Designing a minibinder against a cellobiose dehydrogenase cytochrome domain-containing protein

The target is a cellobiose dehydrogenase cytochrome domain-containing protein, or one domain of it: MMKYIVSLSAFASTALAAVTAIPSFTLQAVAPGQPFDGMPLTLNGPLAGLGHEGSTVRFYATGNDDNAYAWSLHGFPIGIIDTPAVLVGNAAFNLAFLSLPEQTGKQYGENLMMDNWTFTTGRPSIKIAPGAGKFLSYNFEQRWFAFPAQEQGKWNVMWWDGSCCVTANGIPLKLKLVESNARADS

The starting minibinder, our first baseline, is: MEIPTKNARLGIFEIDKKKGTAVALILYENKKGRLKPKQYTMPADSPDAKELKEALKKAKNFKEIIV

Backbone model:
Amino acid sequence: MMKYIVSLSAFASTALAAVTAIPSFTLQAVAPGQPFDGMPLTLNGPLAGLGHEGSTVRFYATGNDDNAYAWSLHGFPIGIIDTPAVLVGNAAFNLAFLSLPEQTGKQYGENLMMDNWTFTTGRPSIKIAPGAGKFLSYNFEQRWFAFPAQEQGKWNVMWWDGSCCVTANGIPLKLKLVESNARADS
Amino acid sequence: MEIPTKNARLGIFEIDKKKGTAVALILYENKKGRLKPKQYTMPADSPDAKELKEALKKAKNFKEIIV
Repeated sequence: MMKYIVSLSAFASTALAAVTAIPSFTLQAVAPGQPFDGMPLTLNGPLAGLGHEGSTVRFYATGNDDNAYAWSLHGFPIGIIDTPAVLVGNAAFNLAFLSLPEQTGKQYGENLMMDNWTFTTGRPSIKIAPGAGKFLSYNFEQRWFAFPAQEQGKWNVMWWDGSCCVTANGIPLKLKLVESNARADS
Repeated sequence: MEIPTKNARLGIFEIDKKKGTAVALILYENKKGRLKPKQYTMPADSPDAKELKEALKKAKNFKEIIV
């Protein structure tokens, strides 16, 4: 995807100051007593998890015209190619940042949800804009679980629809928004 | 062409010379203070692309990318 022209334009990542005028967030796991408590979410490919060596999850939010309470989330860096945050799976849904999610998401499951991201201060409900210290939910539901990955010290973060028998070995957590002050790497 | 430059927070203009396309993304605030995207796609050598590029320079933050 990255072209030689981008590097030749001498377009330093420091042009990022103009790009980062938009508020951005990372996610921090909140699970007191768990080994991953306080860890930032990081990417394994497009999938968000804990302990993975990919980039830190970073996103910005735009309003949803169809639901005044809901938001769309977009992965960083800000650019023409969008990488929306989605939930993709069957009964347990991966949190993922996928370009063209209707096409690229099918490898992860039959069901795709996006554009109903919501935030809370610890109580369900309400028109809450994204902000530091708030908690991420989807359609007003905080159904986050961490499942051990194959590699020790790594976890997959999933959203569970409440169906039977999916949560074996799943550890509940909350996802707290943290305002990003770091330059986004491009 | 309808361009929401008054409340724009960021404008990005990208030219793909191999495909001959130009794409612009504007992130602007609506009246309720919510950030909204608006995207335009057109031939890179069109008069509309030139006009849009100039209008995007009015955005508070503007970035041009050539791919």

All structures and binding outcomes here are computed predictions, not experimental measurements.

If we introduce R9L and N61E, should we expect the binder to improve? Yes, a large improvement is predicted. Binder Leu9 keeps arginine's contact with target Ile22 but loses its hydrogen bond to the Ala21 backbone. Where binder Asn61 rested against target Ala18, Glu61 lies along Val19, Thr20 and Ala21, hydrogen bonding to the Thr20 side chain and the Thr20 and Ala21 backbone. A carboxylate plausibly suits this loop, though neither mutation is tested alone. Both enter the baseline.

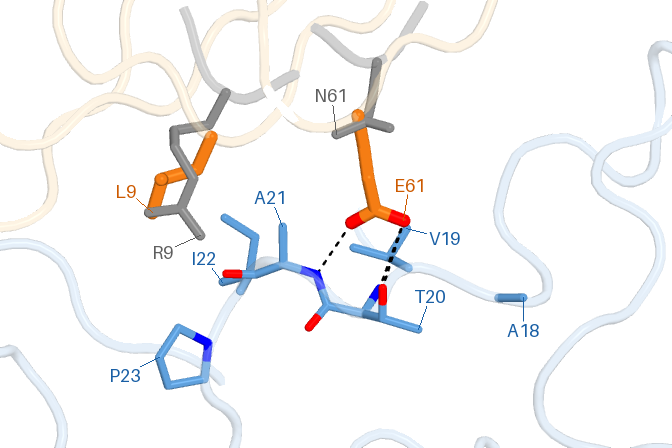
N61E and R9L beside target Ala18 to Pro23, with old side chains gray, new ones orange and target residues blue. Each close-up shows one of several predicted models, with close polar atoms joined by dashes; some don't hold up in repeat predictions, and the text doesn't count them.

Can the A24G, R34L variant out-bind the baseline? Yes, it is predicted to. Binder position 24 only grazes target Ile80 either way. Binder Leu34 keeps contact with target Gly63, but gives up arginine's contacts with Ala68 and Trp71 and its hydrogen bonds to the Asn64 and Ala68 backbone. The contacts do not explain the gain. Both mutations are carried forward.

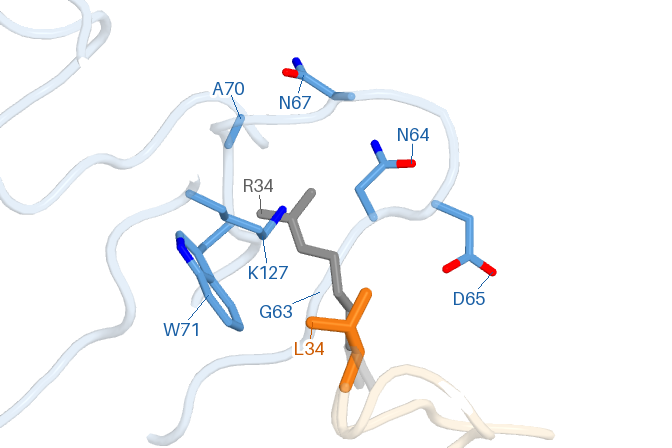
R34L near target Gly63, Asn64 and Trp71.

Would you expect L9M, L25K and K63Y to loosen the binder's hold? Yes, the predicted hold loosens greatly. In the baseline, binder Leu9 meets target Ile22, binder Lys63 meets target Tyr4, and binder Leu25 skims target Ile78 to Ile80. A charge near those isoleucines may be unwelcome, but the variant cannot be placed reliably. The baseline stands.

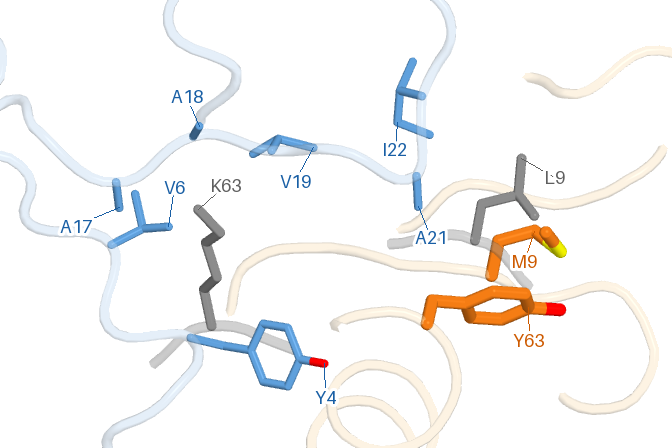
K63Y and L9M laid onto the baseline pose, near target Tyr4 and Ile22.

Does L35V with K63M tend to improve or spoil binding? It spoils predicted binding badly. Binder Val35 keeps the backbone hydrogen bond with target Gly63 but loses leucine's packing against Ile22 and Thr62, perhaps because it is too short. Binder Met63 lets go of target Tyr4, the pose shifts, and binder Leu27 leaves target Ile78. Neither mutation is kept.

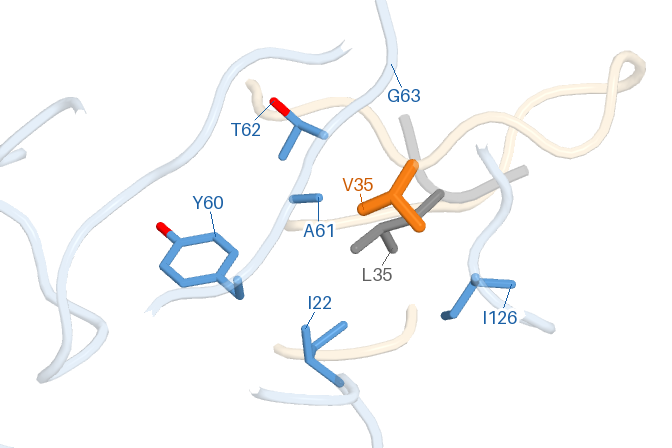
L35V near target Ile22, Thr62 and Gly63.

Consider E14Q, V23F and E61I. Do they raise, lower or preserve binding? They lower it in the prediction. Binder positions 14 and 23 still touch target Ile80, but Ile61, whose side chain cannot hydrogen bond, retains only contact with target Ala21. In the shifted pose, a new hydrogen bond from binder Gln39 to the target's Ile80 backbone apparently fails to compensate. The baseline stays.

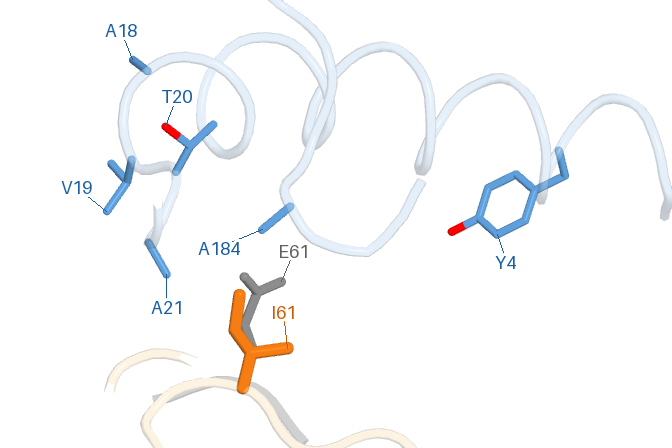
E61I near target Val19, Thr20 and Ala21.

If we introduce I12L and E61S, should we expect an improvement? No, expect a decline. Binder Leu12 keeps target Ile78 and adds Gly79, but binder Ser61 abandons target Val19 to Ala21 and merely brushes Asp185. Serine probably lacks the reach and charge to replace glutamate. Both mutations are dropped.

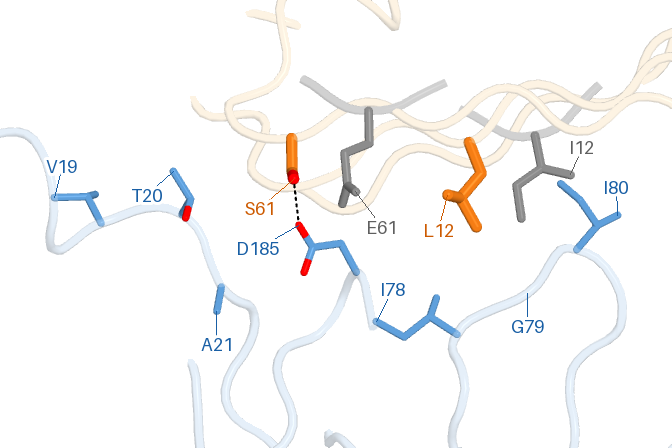
E61S and I12L near target Thr20, Ile78, Gly79 and Asp185.

Can the L9Q, E61N variant out-bind the baseline? No, it is predicted to fall far short. Binder Gln9 still touches target Ile22, though a polar amide is presumably a poorer partner for it. Binder Asn61 loses glutamate's hydrogen bonds and only grazes target Val19 as the pose moves. The baseline holds.

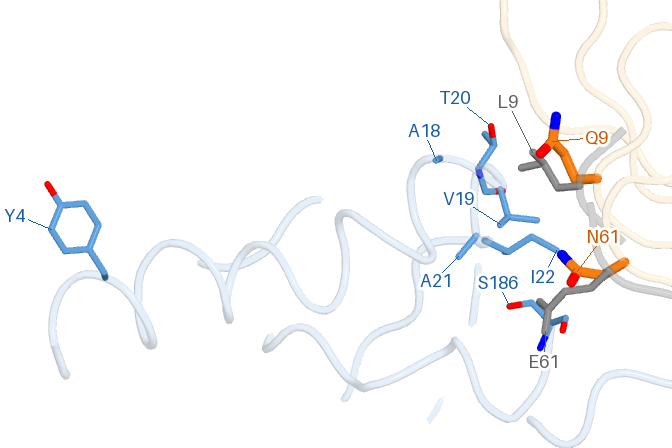
E61N and L9Q near target Val19 to Ile22.

Would you expect L9F, E14D and N30L to loosen the hold? Yes, the modelled hold loosens sharply. In the baseline, binder Leu9 and Glu14 lean on target Ile22 and Ile80 respectively, and binder Asn30 hydrogen bonds to target Asp65. A leucine side chain cannot make that bond, but without a dependable pose the cause remains open. None is kept.

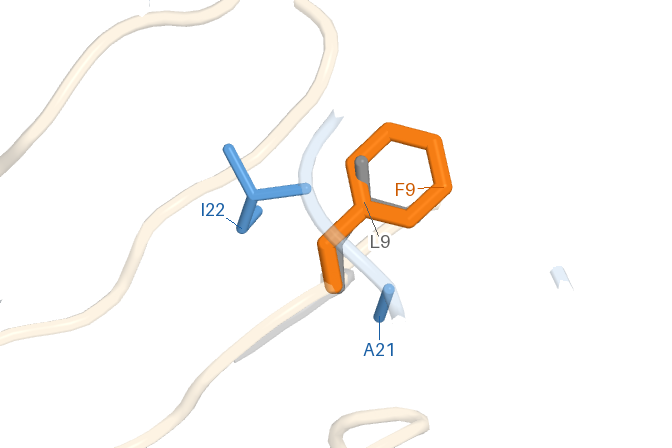
L9F laid onto the baseline pose, beside target Ala21 and Ile22.

Do E61N, F62Y and K63R tend to improve or spoil binding? They are predicted to spoil it. Binder Asn61 holds only target Thr20, losing Val19 and Ala21, and binder position 62 has no lasting contact either way. Binder Arg63 trades target Tyr4 for a hydrogen bond to the Ile78 backbone. The pose shifts, taking binder Leu10 and Leu35 off target Ile22, which may add to the cost. The baseline remains.

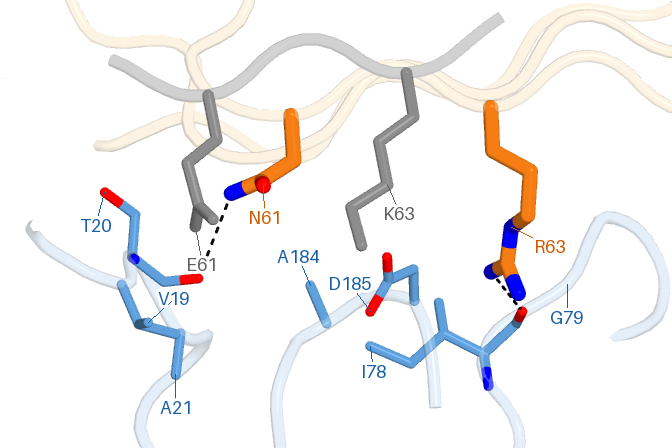
E61N and K63R near target Thr20, Ala21 and Ile78.

Consider K36S with I65F. Does the pair raise, lower or preserve binding? It lowers predicted binding greatly. Binder Lys36 hydrogen bonds to the target's Gly63 backbone, whereas Ser36 just brushes target Thr62. Binder position 65 has no stable partner before or after. The binder moves and its Glu61 loses contacts with target Thr20, suggesting effects beyond the mutated sites. Neither is retained.

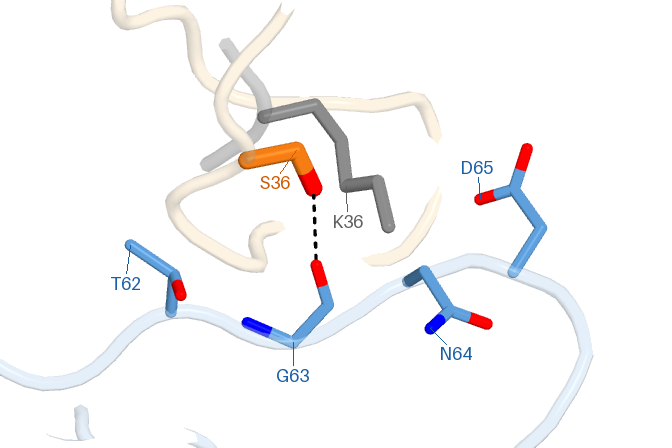
K36S beside target Thr62 to Asp65.

If we introduce Q39T and E64Y, should we expect the binder to improve? No, expect a steep decline. Binder Thr39 loses a faint contact with target Ile80, and binder Tyr64 skims target Thr20, Ala21 and Pro23 instead of Tyr4. The accompanying shift may matter more, since binder Leu9 and Leu10 both leave target Ile22. The baseline is unchanged.

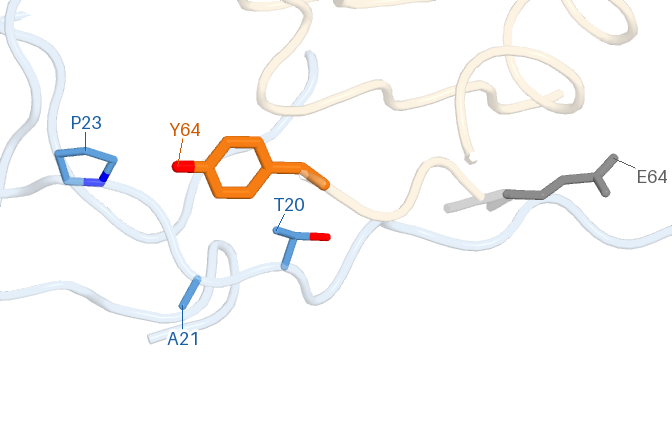
E64Y near target Thr20, Ala21 and Pro23, with the old binder laid onto the new pose.

Can the L9E, K63A variant out-bind the baseline? No, its computed binding falls far short. Binder Glu9 would put a charge against hydrophobic target Ile22, and binder Ala63 might not reach target Tyr4. Both are inferences, as no trustworthy pose emerges. The variant is set aside.

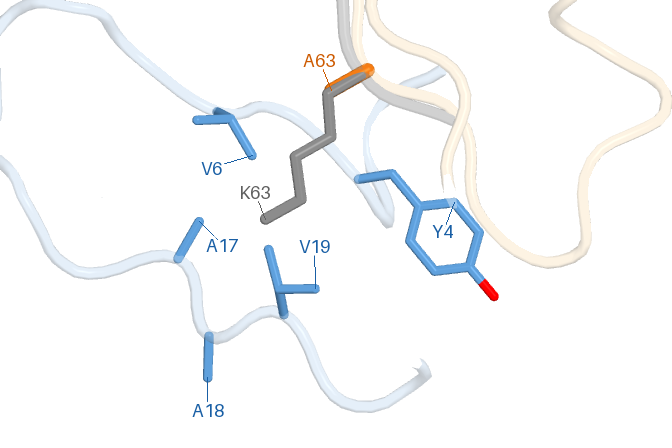
K63A laid onto the baseline pose, near target Tyr4 and Val19.

Would you expect L34Q and E64H to loosen the hold? Yes, a much looser hold is predicted. In the baseline, binder Leu34 rests on target Gly63 and binder Glu64 hardly reaches target Tyr4. These modest contacts do not explain the loss, and the variant's placement is uncertain. Neither mutation stays.

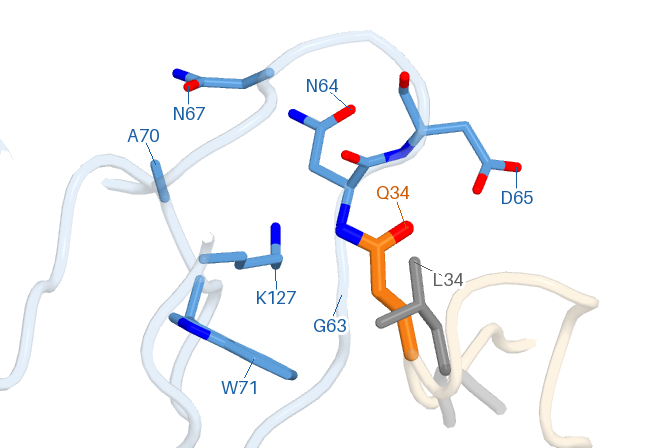
L34Q laid onto the baseline pose, near target Gly63 and Trp71.

Do L10Y, L34R and K57E tend to improve or spoil binding? They are predicted to improve it. Binder Tyr10 keeps target Ile22 and Ile78 while exchanging Val19 for Ala184. Binder Arg34 regains target Ala68 and Trp71, along with hydrogen bonds to the Asn64 and Ala68 backbone. Binder position 57 makes no lasting contact. The pose shifts and binder Glu61 loses some of its loop contacts, which the larger ring and arginine's hydrogen bonds may outweigh. All three mutations join the baseline, with the credit shared.

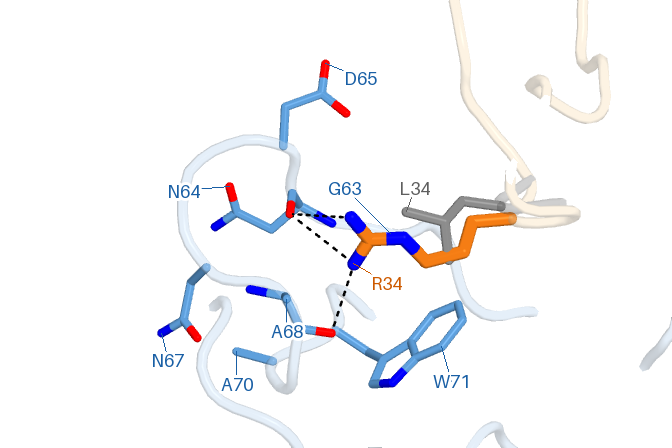
L34R near target Gly63, Asn64, Ala68 and Trp71.

Consider E14K, L27K and K60G. Do they raise, lower or preserve binding? They lower predicted binding severely. Binder Leu27 sits against target Ile22 and Tyr60, where lysine would probably bury a charge. The other mutations reverse a charge beside target Ile80 and remove a side chain touching target Ala21. No reliable pose is available to separate these effects, and the baseline stands.

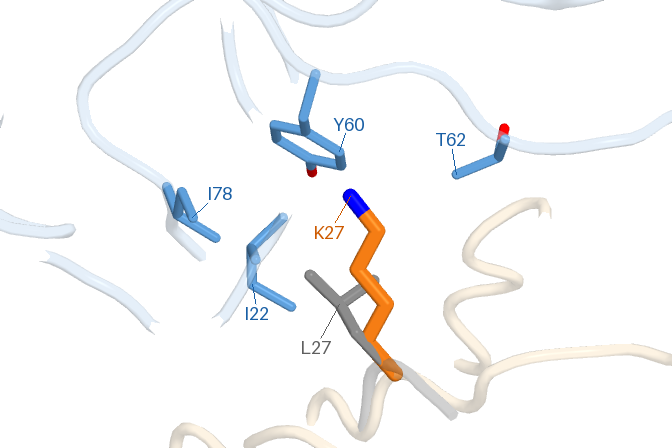
L27K laid onto the baseline pose, near target Ile22 and Tyr60.

If we introduce L27P and K63R, should we expect an improvement? No, expect a large decline. Binder Lys63 only grazes target Asp185, while binder Leu27 meets target Ile22 and Tyr60 from a strand. Proline lacks a backbone amide hydrogen and may disrupt that strand, though the variant yields no convincing pose. Neither is kept.

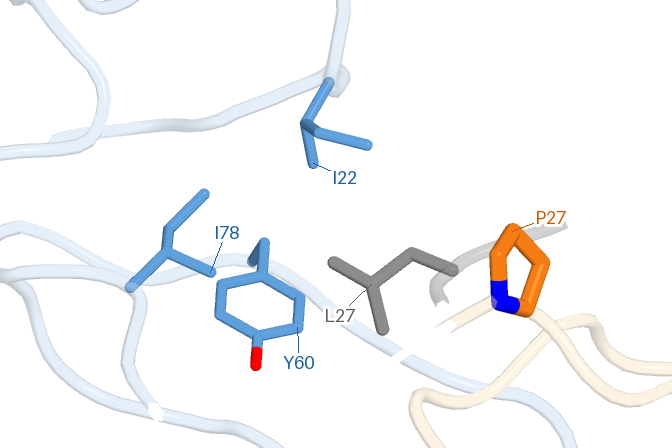
L27P laid onto the baseline pose, near target Ile22, Tyr60 and Ile78.

The best design overall carries R9L, L10Y, A24G, K57E and N61E, with Arg34 restored, and is predicted to bind far better than the start, through a confidently modelled interface: MEIPTKNALYGIFEIDKKKGTAVGLILYENKKGRLKPKQYTMPADSPDAKELKEALEKAKEFKEIIV

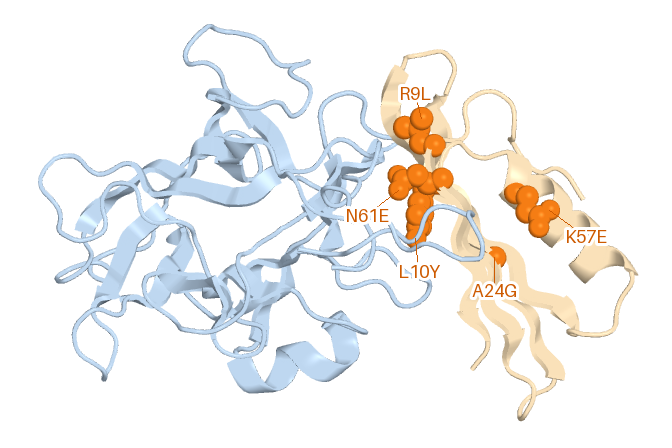
The final complex, with the target pale blue, the binder pale orange and side chains that differ from the start as orange spheres.

The predictions favor a hydrophobic center, with binder Leu9, Tyr10, Leu27 and Leu35 around target Ile22, and the latter two also on target Tyr60. Binder Ile12, Glu14 and Val23 cover target Ile80, and binder Pro37 rests on target Thr62.

They also favor polar anchors on the target's loops. Binder Glu61 hydrogen bonds to target Thr20 and Ala21, the binder's Leu35 backbone pairs with target Gly63, and binder Lys36 forms a salt bridge with target Asp65. Binder Arg34 reaches the target backbone at Asn64 and Ala68, although leucine there also appears in an improved variant.

Because mutations always come in groups, the warnings are tentative. In the binder, the predictions disfavor replacing Glu61 with isoleucine, serine or asparagine, exchanging Leu9 even for methionine or phenylalanine, shortening Leu35 or Lys36, and putting lysine or proline at position 27.